An antibody Fv against a DUF4286 family protein

The starting design is an antibody Fv modelled against a DUF4286 family protein from Bacteroidota. All structures and binding changes here are computed, and none has been confirmed by measurement.

Target: MEVKESTANEMLYNVTVSIEPSLEPDWLLWMQTIHIPEVLKTQCFSRCVLSKVNGNEPNECTYSILYWAKDQVALNHYFNTYAEELQQQHKLRYDGNFVAFRTTMDLINTILA

Starting design: VH: QVQLVQSGGGVVQPGRSLKLSCLASGYRFSISIMNWVKQRPGRGLEWIGRILVVNGKTHYNQDFKDRFTISRDKSKNTLYLQMNSLRPEDTAVYYCARDSDEKLVDWGQGTLVTVSS VL: DIQMTQSPSTLSASVGDRVTITCKASENVNYQLSWYQQKPGKAPKLLIYGAKTLQTGVPSRFSGSGSGTDFTLTISSLQPDDFATYYCGQNSNEPGTFGQGTKVEVK

In silico complex, binder last:
């Protein structure tokens, strides 16, 4: 069994999504079974972590979808080649019922316990 | 039809406070991202910050974070900008704008704030 | 912060002219660049997003191009309604930032 650490040039791409509560079960199923796998199939990202944000509001459904890109080149390739179409797929299904906010980050270090 | 109707401007003395309002209609305000943008007379646009209406989470341009607070009232479909310790350089038109997919798709008519002694 | 630099600051043109405005970002913004039009006394209006996509209702004489750091807004045949100030902007990296503006005025 071989474990490889990330390179020094890794990039993180986070998408924060707030989804209409009545659509949350459908959105979670579609994200996990269709959309995130399609993003990963582009081979621009090696990993995705989907997390629900613990909110202050009783009907808030906010999620973090965090992707790891091996470097800036991979991240640029995703945006130039795949992002518009994949974002349009999400928009066609949920427009009017979600908002999204996107952040890119330089991975500084991963520190293990 | 999306409408953003602004109010609350006026002339105030330096050091005073003012609260601007932006009333939203024609879309689901409760699940939206709203922004404030400043434009000094004869100058360009300057982003103040944004708020995720669903939970009240805000992000600010650091130049404004100390004195300006963005808030909202979901039940009134209203966005607010609280401006404290006003200075002459705060004299500007202030716009609210709806963010859709990281672009500002709808803008209010603007509110003039004049800070002078 | 990502600085957005527009060129030229002012442009004199006649109806029918091809007008080109450039916007340079100090850091990579990929394709996440918008163009706004503002007339005196009015709020800005979104023209183009994603560097090249026209907002609904925007005439086809407007076009956008570029990615990364270098972007261009083109008006293929300037009309009287197009005399205005144009801003590029990005809202993908905090803080959101705008170019200084390009005023397109009657020659």
């Amino acid at each position: 069994m071989e474990v490889k650490e990330s390179t020094a040039n890794e990039m993180l791409y986070n998408v924060t999504v707030s989804i209409e509560p009545s659509l949350e079960p459908d959105w979670l199923l579609w994200m996990q079974t269709i959309h995130i796998p399609e993003v990963l199939k582009t081979q621009c990202f090696s990993r995705c972590v989907l997390s629900k944000v613990n909110g202050n509001e009783p009907n808030e459904c906010t999620y973090s979808i965090l992707y790891w890109a091996k470097d800036q080149v991979a991240l640029n390739h995703y945006f130039n080649t795949y992002a518009e179409e994949l974002q349009q797929q999400h928009k066609l299904r949920y427009d009017g019922n979600f908002v999204a906010f996107r952040t890119t980050m330089d991975l500084i270090n991963t520190i293990l316990a | 039809q999306v409408q953003l109707v602004q109010s609350g401007g006026g002339v105030v003395q330096p050091g005073r406070s003012l609260k601007l309002s932006c009333l939203a209609s024609g879309y689901r305000f409760s699940i939206s991202i709203m922004n404030w943008v400043k434009q000094r007379p004869g100058r360009g646009l300057e982003w103040i910050g944004r708020i995720l209406v669903v939970n009240g989470k805000t992000h600010y341009n650091q130049d404004f974070k100390d004195r300006f607070t963005i808030s909202r009232d979901k039940s009134k479909n209203t966005l607010y900008l609280q401006m404290n310790s006003l200075r002459p350089e705060d004299t500007a038109v202030y716009y609210c704008a709806r963010d859709s997919d990281e672009k500002l798709v709808d803008w209010g008519q603007g509110t003039l704030v004049t800070v002078s002694s | 912060d990502i600085q957005m630099t527009q060129s030229p600051s002012t442009l004199s043109a006649s109806v029918g002219d091809r007008v080109t405005i450039t916007c340079k970002a100090s850091e990579n913004v990929n394709y996440q660049l918008s163009w706004y039009q503002q007339k005196p006394g009015k709020a800005p209006k979104l023209l183009i997003y994603g560097a090249k996509t026209l907002q609904t209702g925007v005439p086809s004489r407007f076009s956008g191009s570029g990615s990364g750091t270098d972007f261009t807004l083109t008006i293929s045949s300037l009309q009287p309604d197009d005399f205005a100030t144009y801003y590029c902007g990005q809202n993908s990296n905090e803080p959101g930032t705008f170019g200084q503006g390009t005023k397109v005025e009657v020659k």

Numbering runs sequentially along each chain. The heavy chain lies over the target's strands, touching Ile19, Phe98, Val99, Phe101 and Arg102, and reaches the acidic loop residues Glu20, Glu57 and Glu60. The light chain rests against a target helix at Asn76 and Phe79.

Could light E94R weaken the interaction with the target? Unlikely; it is predicted to strengthen it. Neither side chain at this CDR-L3 position holds a steady contact, so contacts do not explain the gain. A positive charge may simply suit this acidic target better. The variant becomes the running best.

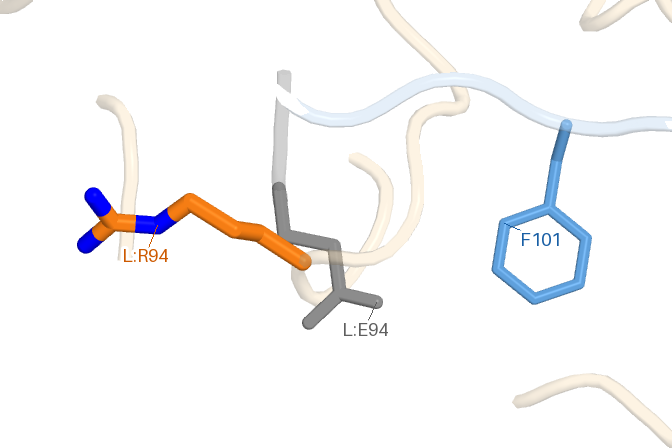
Light E94R near target Phe101, with the old side chain gray, the new one orange and target residues blue. Only one of the repeated predictions is pictured each time, with dashes for its possible hydrogen bonds; the description keeps to bonds found in a majority of the models.

True or false: the variant with heavy I31K, heavy S32T and light N28I binds less tightly than the running best. True, far less tightly by prediction. In CDR-H1, Ile31 packs against target Ser18, Ile19, Asn97 and Phe98, and Ser32 grazes Val99. Light Asn28, in CDR-L1, hydrogen-bonds to target Gln72 in the running best. The variant finds no reliable pose. Lysine may suit that partly hydrophobic patch poorly, but the substitutions cannot be judged separately.

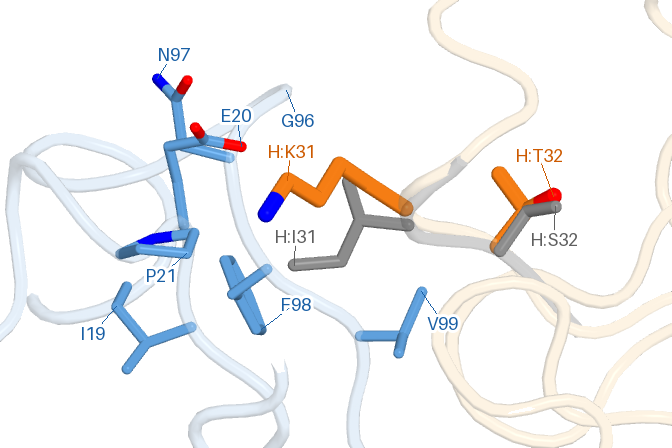
Heavy I31K and S32T, laid onto the earlier pose, near target Ile19, Asn97, Phe98 and Val99.

Is binding preserved, improved or reduced following heavy D101L? Sharply reduced, the model predicts. Asp101, in CDR-H3, forms a salt bridge with target Arg102, and with leucine no convincing complex emerges. Leucine cannot pair with a charge, which suggests that the bridge anchors this loop.

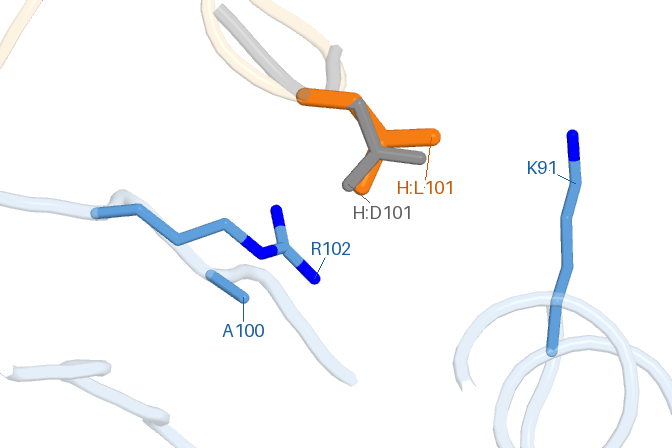
Heavy D101L, laid onto the earlier pose, near target Lys91 and Arg102.

Is the variant with heavy E102S, light Y31F and light S92T going to bind worse? No, it is expected to bind about equally. Heavy Glu102, in CDR-H3, lies against target Phe101 and Arg102 and hydrogen-bonds to the latter's backbone; serine only brushes them. Light Phe31 loses tyrosine's hydrogen bond to target Asn80 but packs along Asn76, Phe79 and Asn80. Light position 92 stays marginal. Elsewhere, a salt bridge from heavy Lys74 to target Glu57 disappears, while CDR-L2 gains contacts with Asn80 and Glu84. Gains and losses may cancel, and the running best stands.

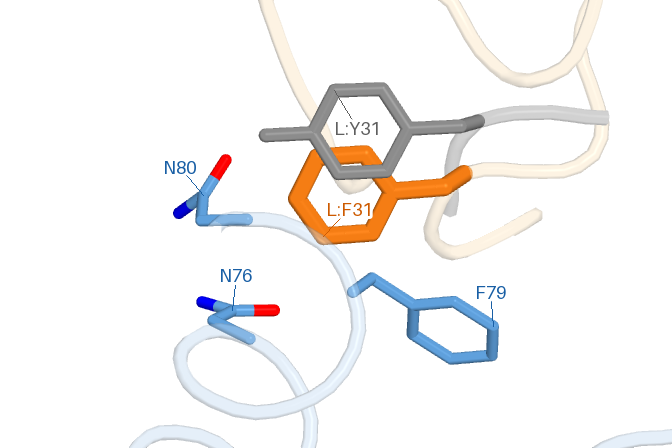
Light Y31F beside target Asn76, Phe79 and Asn80.

Are heavy R28K, heavy I31P and light N30D together an upgrade for binding? No, they are a large predicted downgrade, with no dependable pose. They alter three contacting residues: heavy Arg28 bridges to target Glu20, heavy Ile31 covers the patch around Ile19, and light Asn30 hydrogen-bonds to Gln72 and touches Phe79. Proline could distort CDR-H1, though any of the three might be responsible.

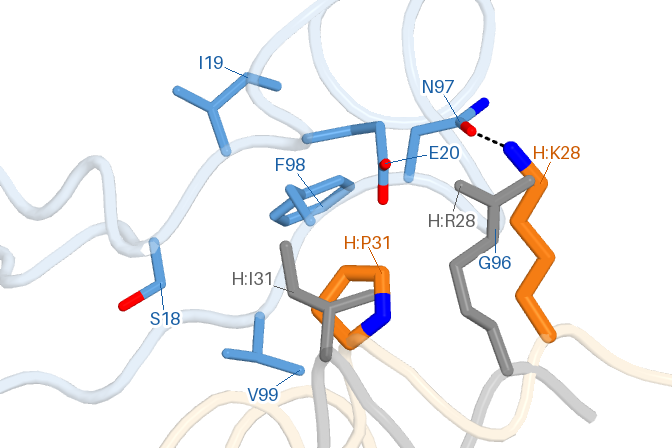
Heavy I31P and R28K near target Ile19, Glu20, Asn97 and Phe98.

Compare the light N28T variant with the running best: which binds more tightly? Neither; they look equivalent in the model. Threonine gives up the hydrogen bond to target Gln72, and heavy Glu102 slips off target Phe101. Both contacts appear dispensable, and the running best is unchanged.

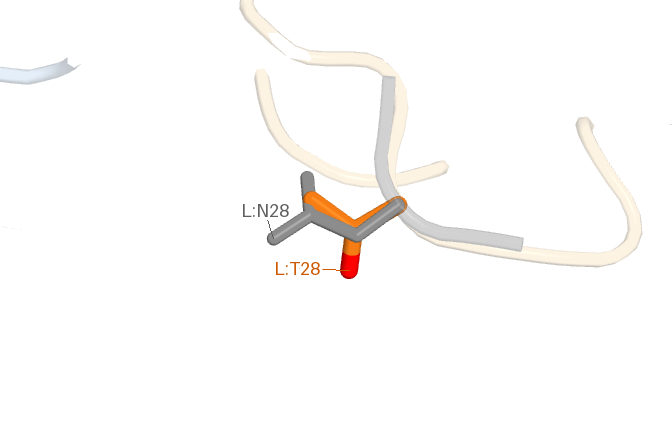
Light N28T, with the old binder laid onto the new pose and no target residue close enough to draw.

Could light N30Q weaken the interaction? Unlikely; predicted binding stays similar. The longer amide keeps the contact with target Phe79 but loses the hydrogen bond to Gln72, while heavy Arg28 adds packing against target Glu20. Again Gln72 seems to matter little, and the substitution is not kept.

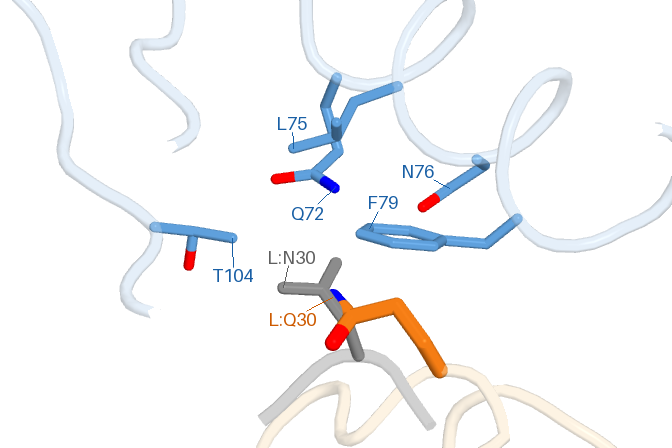
Light N30Q near target Gln72, Asn76 and Phe79.

True or false: the heavy R28S variant binds less tightly than the running best. True, according to the prediction. Serine trades the salt bridge with target Glu20 for a hydrogen bond, and its backbone bonds to that of Gly96. Heavy Lys74 also loses its bridge to target Glu57. Despite new contacts from CDR-H2 and CDR-L2, a neutral side chain appears to be a poorer partner for Glu20.

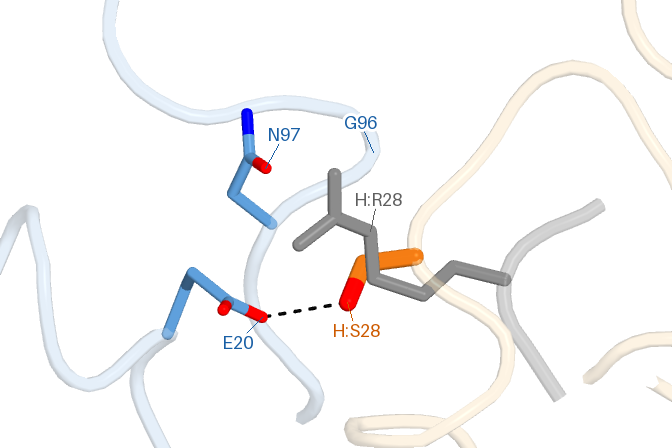
Heavy R28S beside target Glu20, Gly96 and Asn97.

Is binding preserved, improved or reduced following heavy N55F? Greatly reduced, in the computation. Asn55, in CDR-H2, rests against target Glu60 and hydrogen-bonds to it, whereas the variant has no well-defined pose. A phenyl ring cannot donate that bond and may crowd the acidic loop.

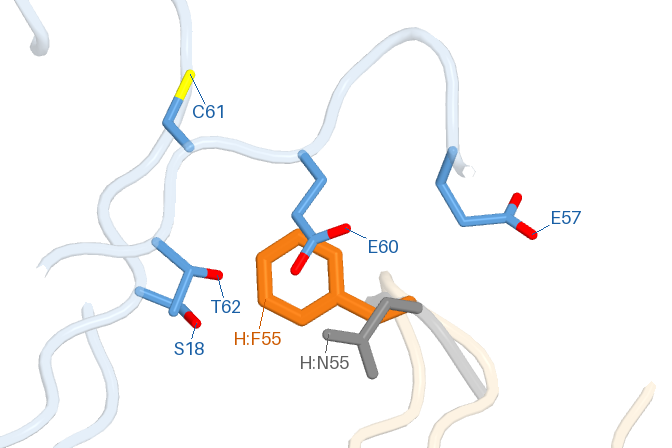
Heavy N55F, laid onto the earlier pose, near target Glu57 and Glu60.

Is the heavy E102V variant going to bind worse? Yes, it is predicted to bind far worse. Glutamate packs against target Phe101 and Arg102 and bonds to the strand's backbone; with valine the model cannot place the binder reliably. Serine was tolerated here, alongside other substitutions, so the charge may not be essential. Valine's branched, nonpolar shape may be the difficulty.

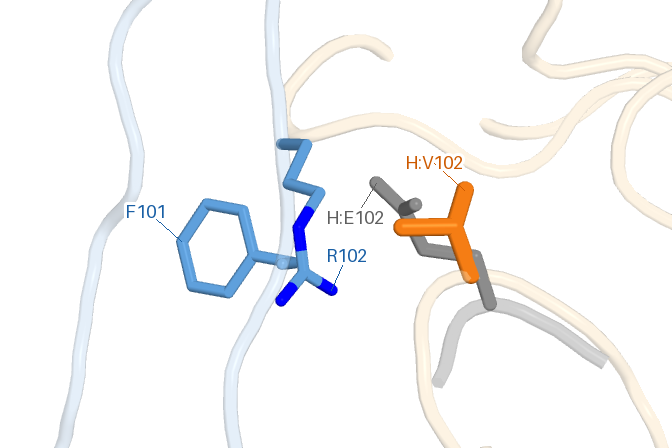
Heavy E102V beside target Phe101 and Arg102.

Is heavy R28Y an upgrade over the running best? No, it is a steep downgrade in predicted binding. Like serine, tyrosine cannot form the salt bridge with target Glu20, but this time no credible pose remains. Its rigid ring may add a poor fit to the loss of charge.

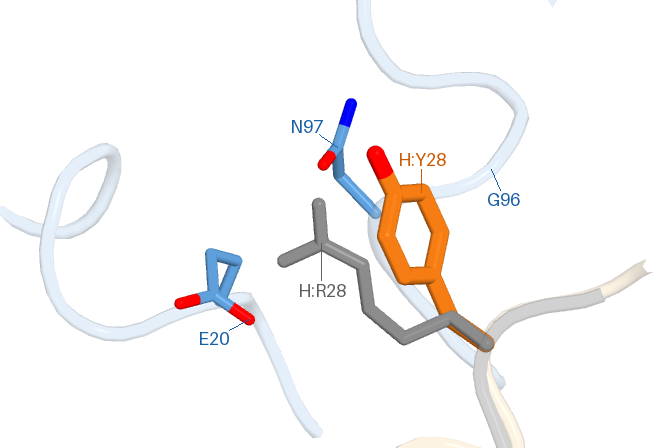
Heavy R28Y, laid onto the earlier pose, near target Glu20, Gly96 and Asn97.

Compare the light N30W variant with the running best: which binds more tightly? Neither; computed binding is roughly equal. Where asparagine touches target Gln72 and Phe79, tryptophan spreads over Leu75, Asn76, Phe79 and Thr104 and hydrogen-bonds to Asn76. Neighboring light Tyr31, however, loses its packing against target Asn80. There is evidently room for bulk, without a net benefit, so the running best stays.

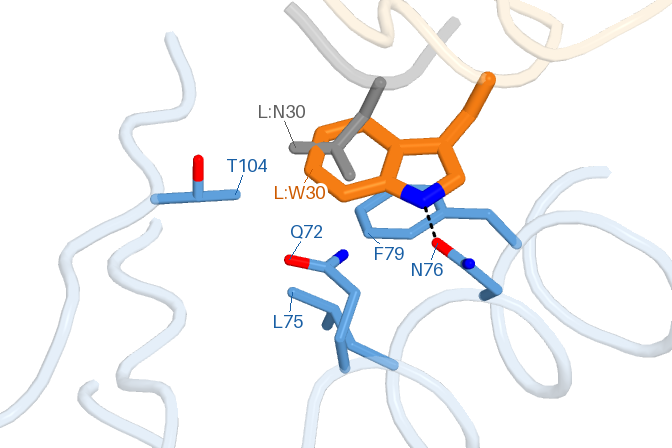
Light N30W near target Leu75, Asn76, Phe79 and Thr104.

Could heavy S32N, L52V and V54D together weaken the interaction? Yes, they likely weaken it severely, since the model settles on no pose. Ser32 only skims target Val99, and Leu52, in CDR-H2, has no steady contact, but Val54 lies against target Glu60. An aspartate there could repel the glutamate, although this variant does not isolate that effect.

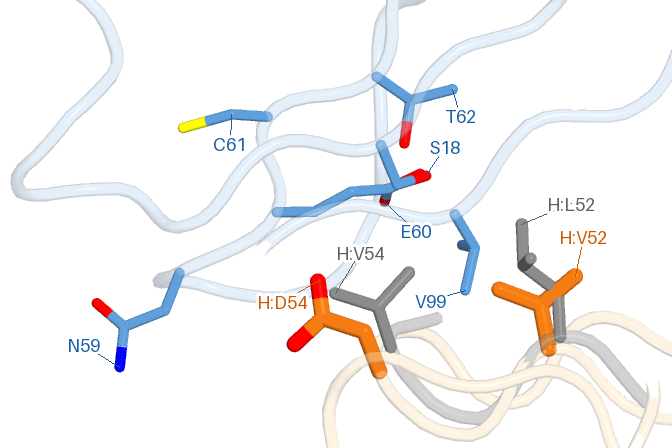
Heavy V54D and L52V, laid onto the earlier pose, near target Glu60 and Val99.

True or false: the heavy I31F variant binds less tightly than the running best. False; it is predicted to bind more tightly. Phenylalanine keeps isoleucine's contacts with target Ile19, Asn97 and Phe98, leaves Ser18, and reaches Glu20 and Val99. The broad ring probably covers this partly hydrophobic patch better. Light Tyr31 also gains contact with target Asn76 and light Lys52 bonds to Asn80, while heavy Val54 and Lys74 let go of target Glu60 and Glu57. This variant becomes the running best.

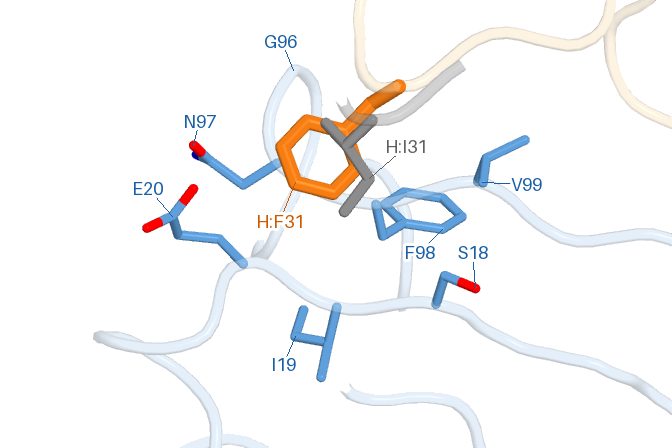
Heavy I31F beside target Ile19, Glu20, Asn97, Phe98 and Val99.

Is binding preserved, improved or reduced following heavy S30I, light N30F and light Y31P? Improved, the model predicts. Heavy position 30 makes no steady contact before or after. Light Phe30 gives up asparagine's hydrogen bonds to target Gln72 and Thr104 and lies along Asn76, Phe79 and Asn80, the stretch that Tyr31 covered, while light Pro31 touches only Phe79. Light Asn93 gains contact with target Phe101 and a hydrogen bond to Thr103, and heavy Leu52 moves from target Phe101 to Val99. CDR-L1 may be seated better, but no single substitution can take the credit. All three are kept.

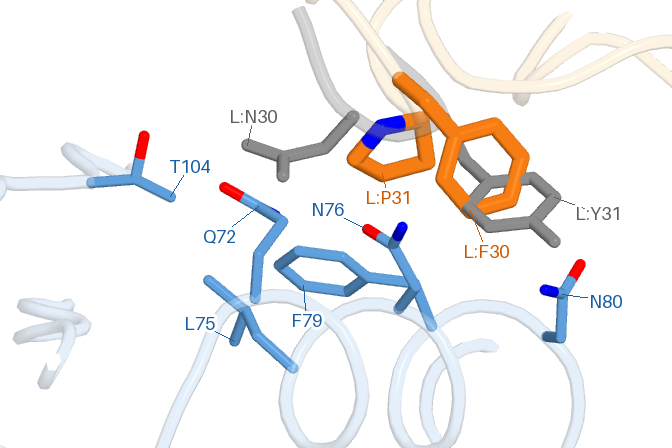
Light N30F and Y31P beside target Asn76, Phe79 and Asn80.

That variant is the best overall, carrying heavy S30I and I31F and light N30F, Y31P and E94R. It has a confidently modelled interface and far better predicted binding than the starting design.

Final design: VH: QVQLVQSGGGVVQPGRSLKLSCLASGYRFIFSIMNWVKQRPGRGLEWIGRILVVNGKTHYNQDFKDRFTISRDKSKNTLYLQMNSLRPEDTAVYYCARDSDEKLVDWGQGTLVTVSS VL: DIQMTQSPSTLSASVGDRVTITCKASENVFPQLSWYQQKPGKAPKLLIYGAKTLQTGVPSRFSGSGSGTDFTLTISSLQPDDFATYYCGQNSNRPGTFGQGTKVEVK

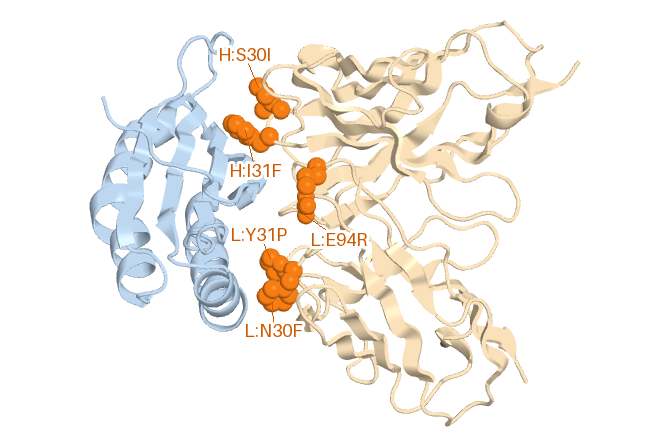
The final complex, with the target pale blue, the binder pale orange and side chains that differ from the start as orange spheres.

What, then, does this target want? The predictions favor a hydrophobic center bordered by matched polar groups. On the heavy chain, that means phenylalanine at 31 over target Ile19, Phe98 and Val99, arginine at 28 for Glu20, and asparagine at 55 for Glu60. Heavy Asp101 pairs with target Arg102 and Lys91, and heavy Glu102 bonds to the backbone of Arg102. On the light chain, they favor arginine over glutamate at 94, and packing against target Phe79, best seen with Phe30 and Pro31 in combination with heavy Ile30. Hydrogen bonds to target Gln72 look optional.

The predictions argue against removing the charge at heavy 28, or placing hydrophobic side chains at heavy 55, 101 or 102. Lysine or proline at heavy 31 and aspartate at heavy 54 are also suspect, though each was tried only alongside other substitutions.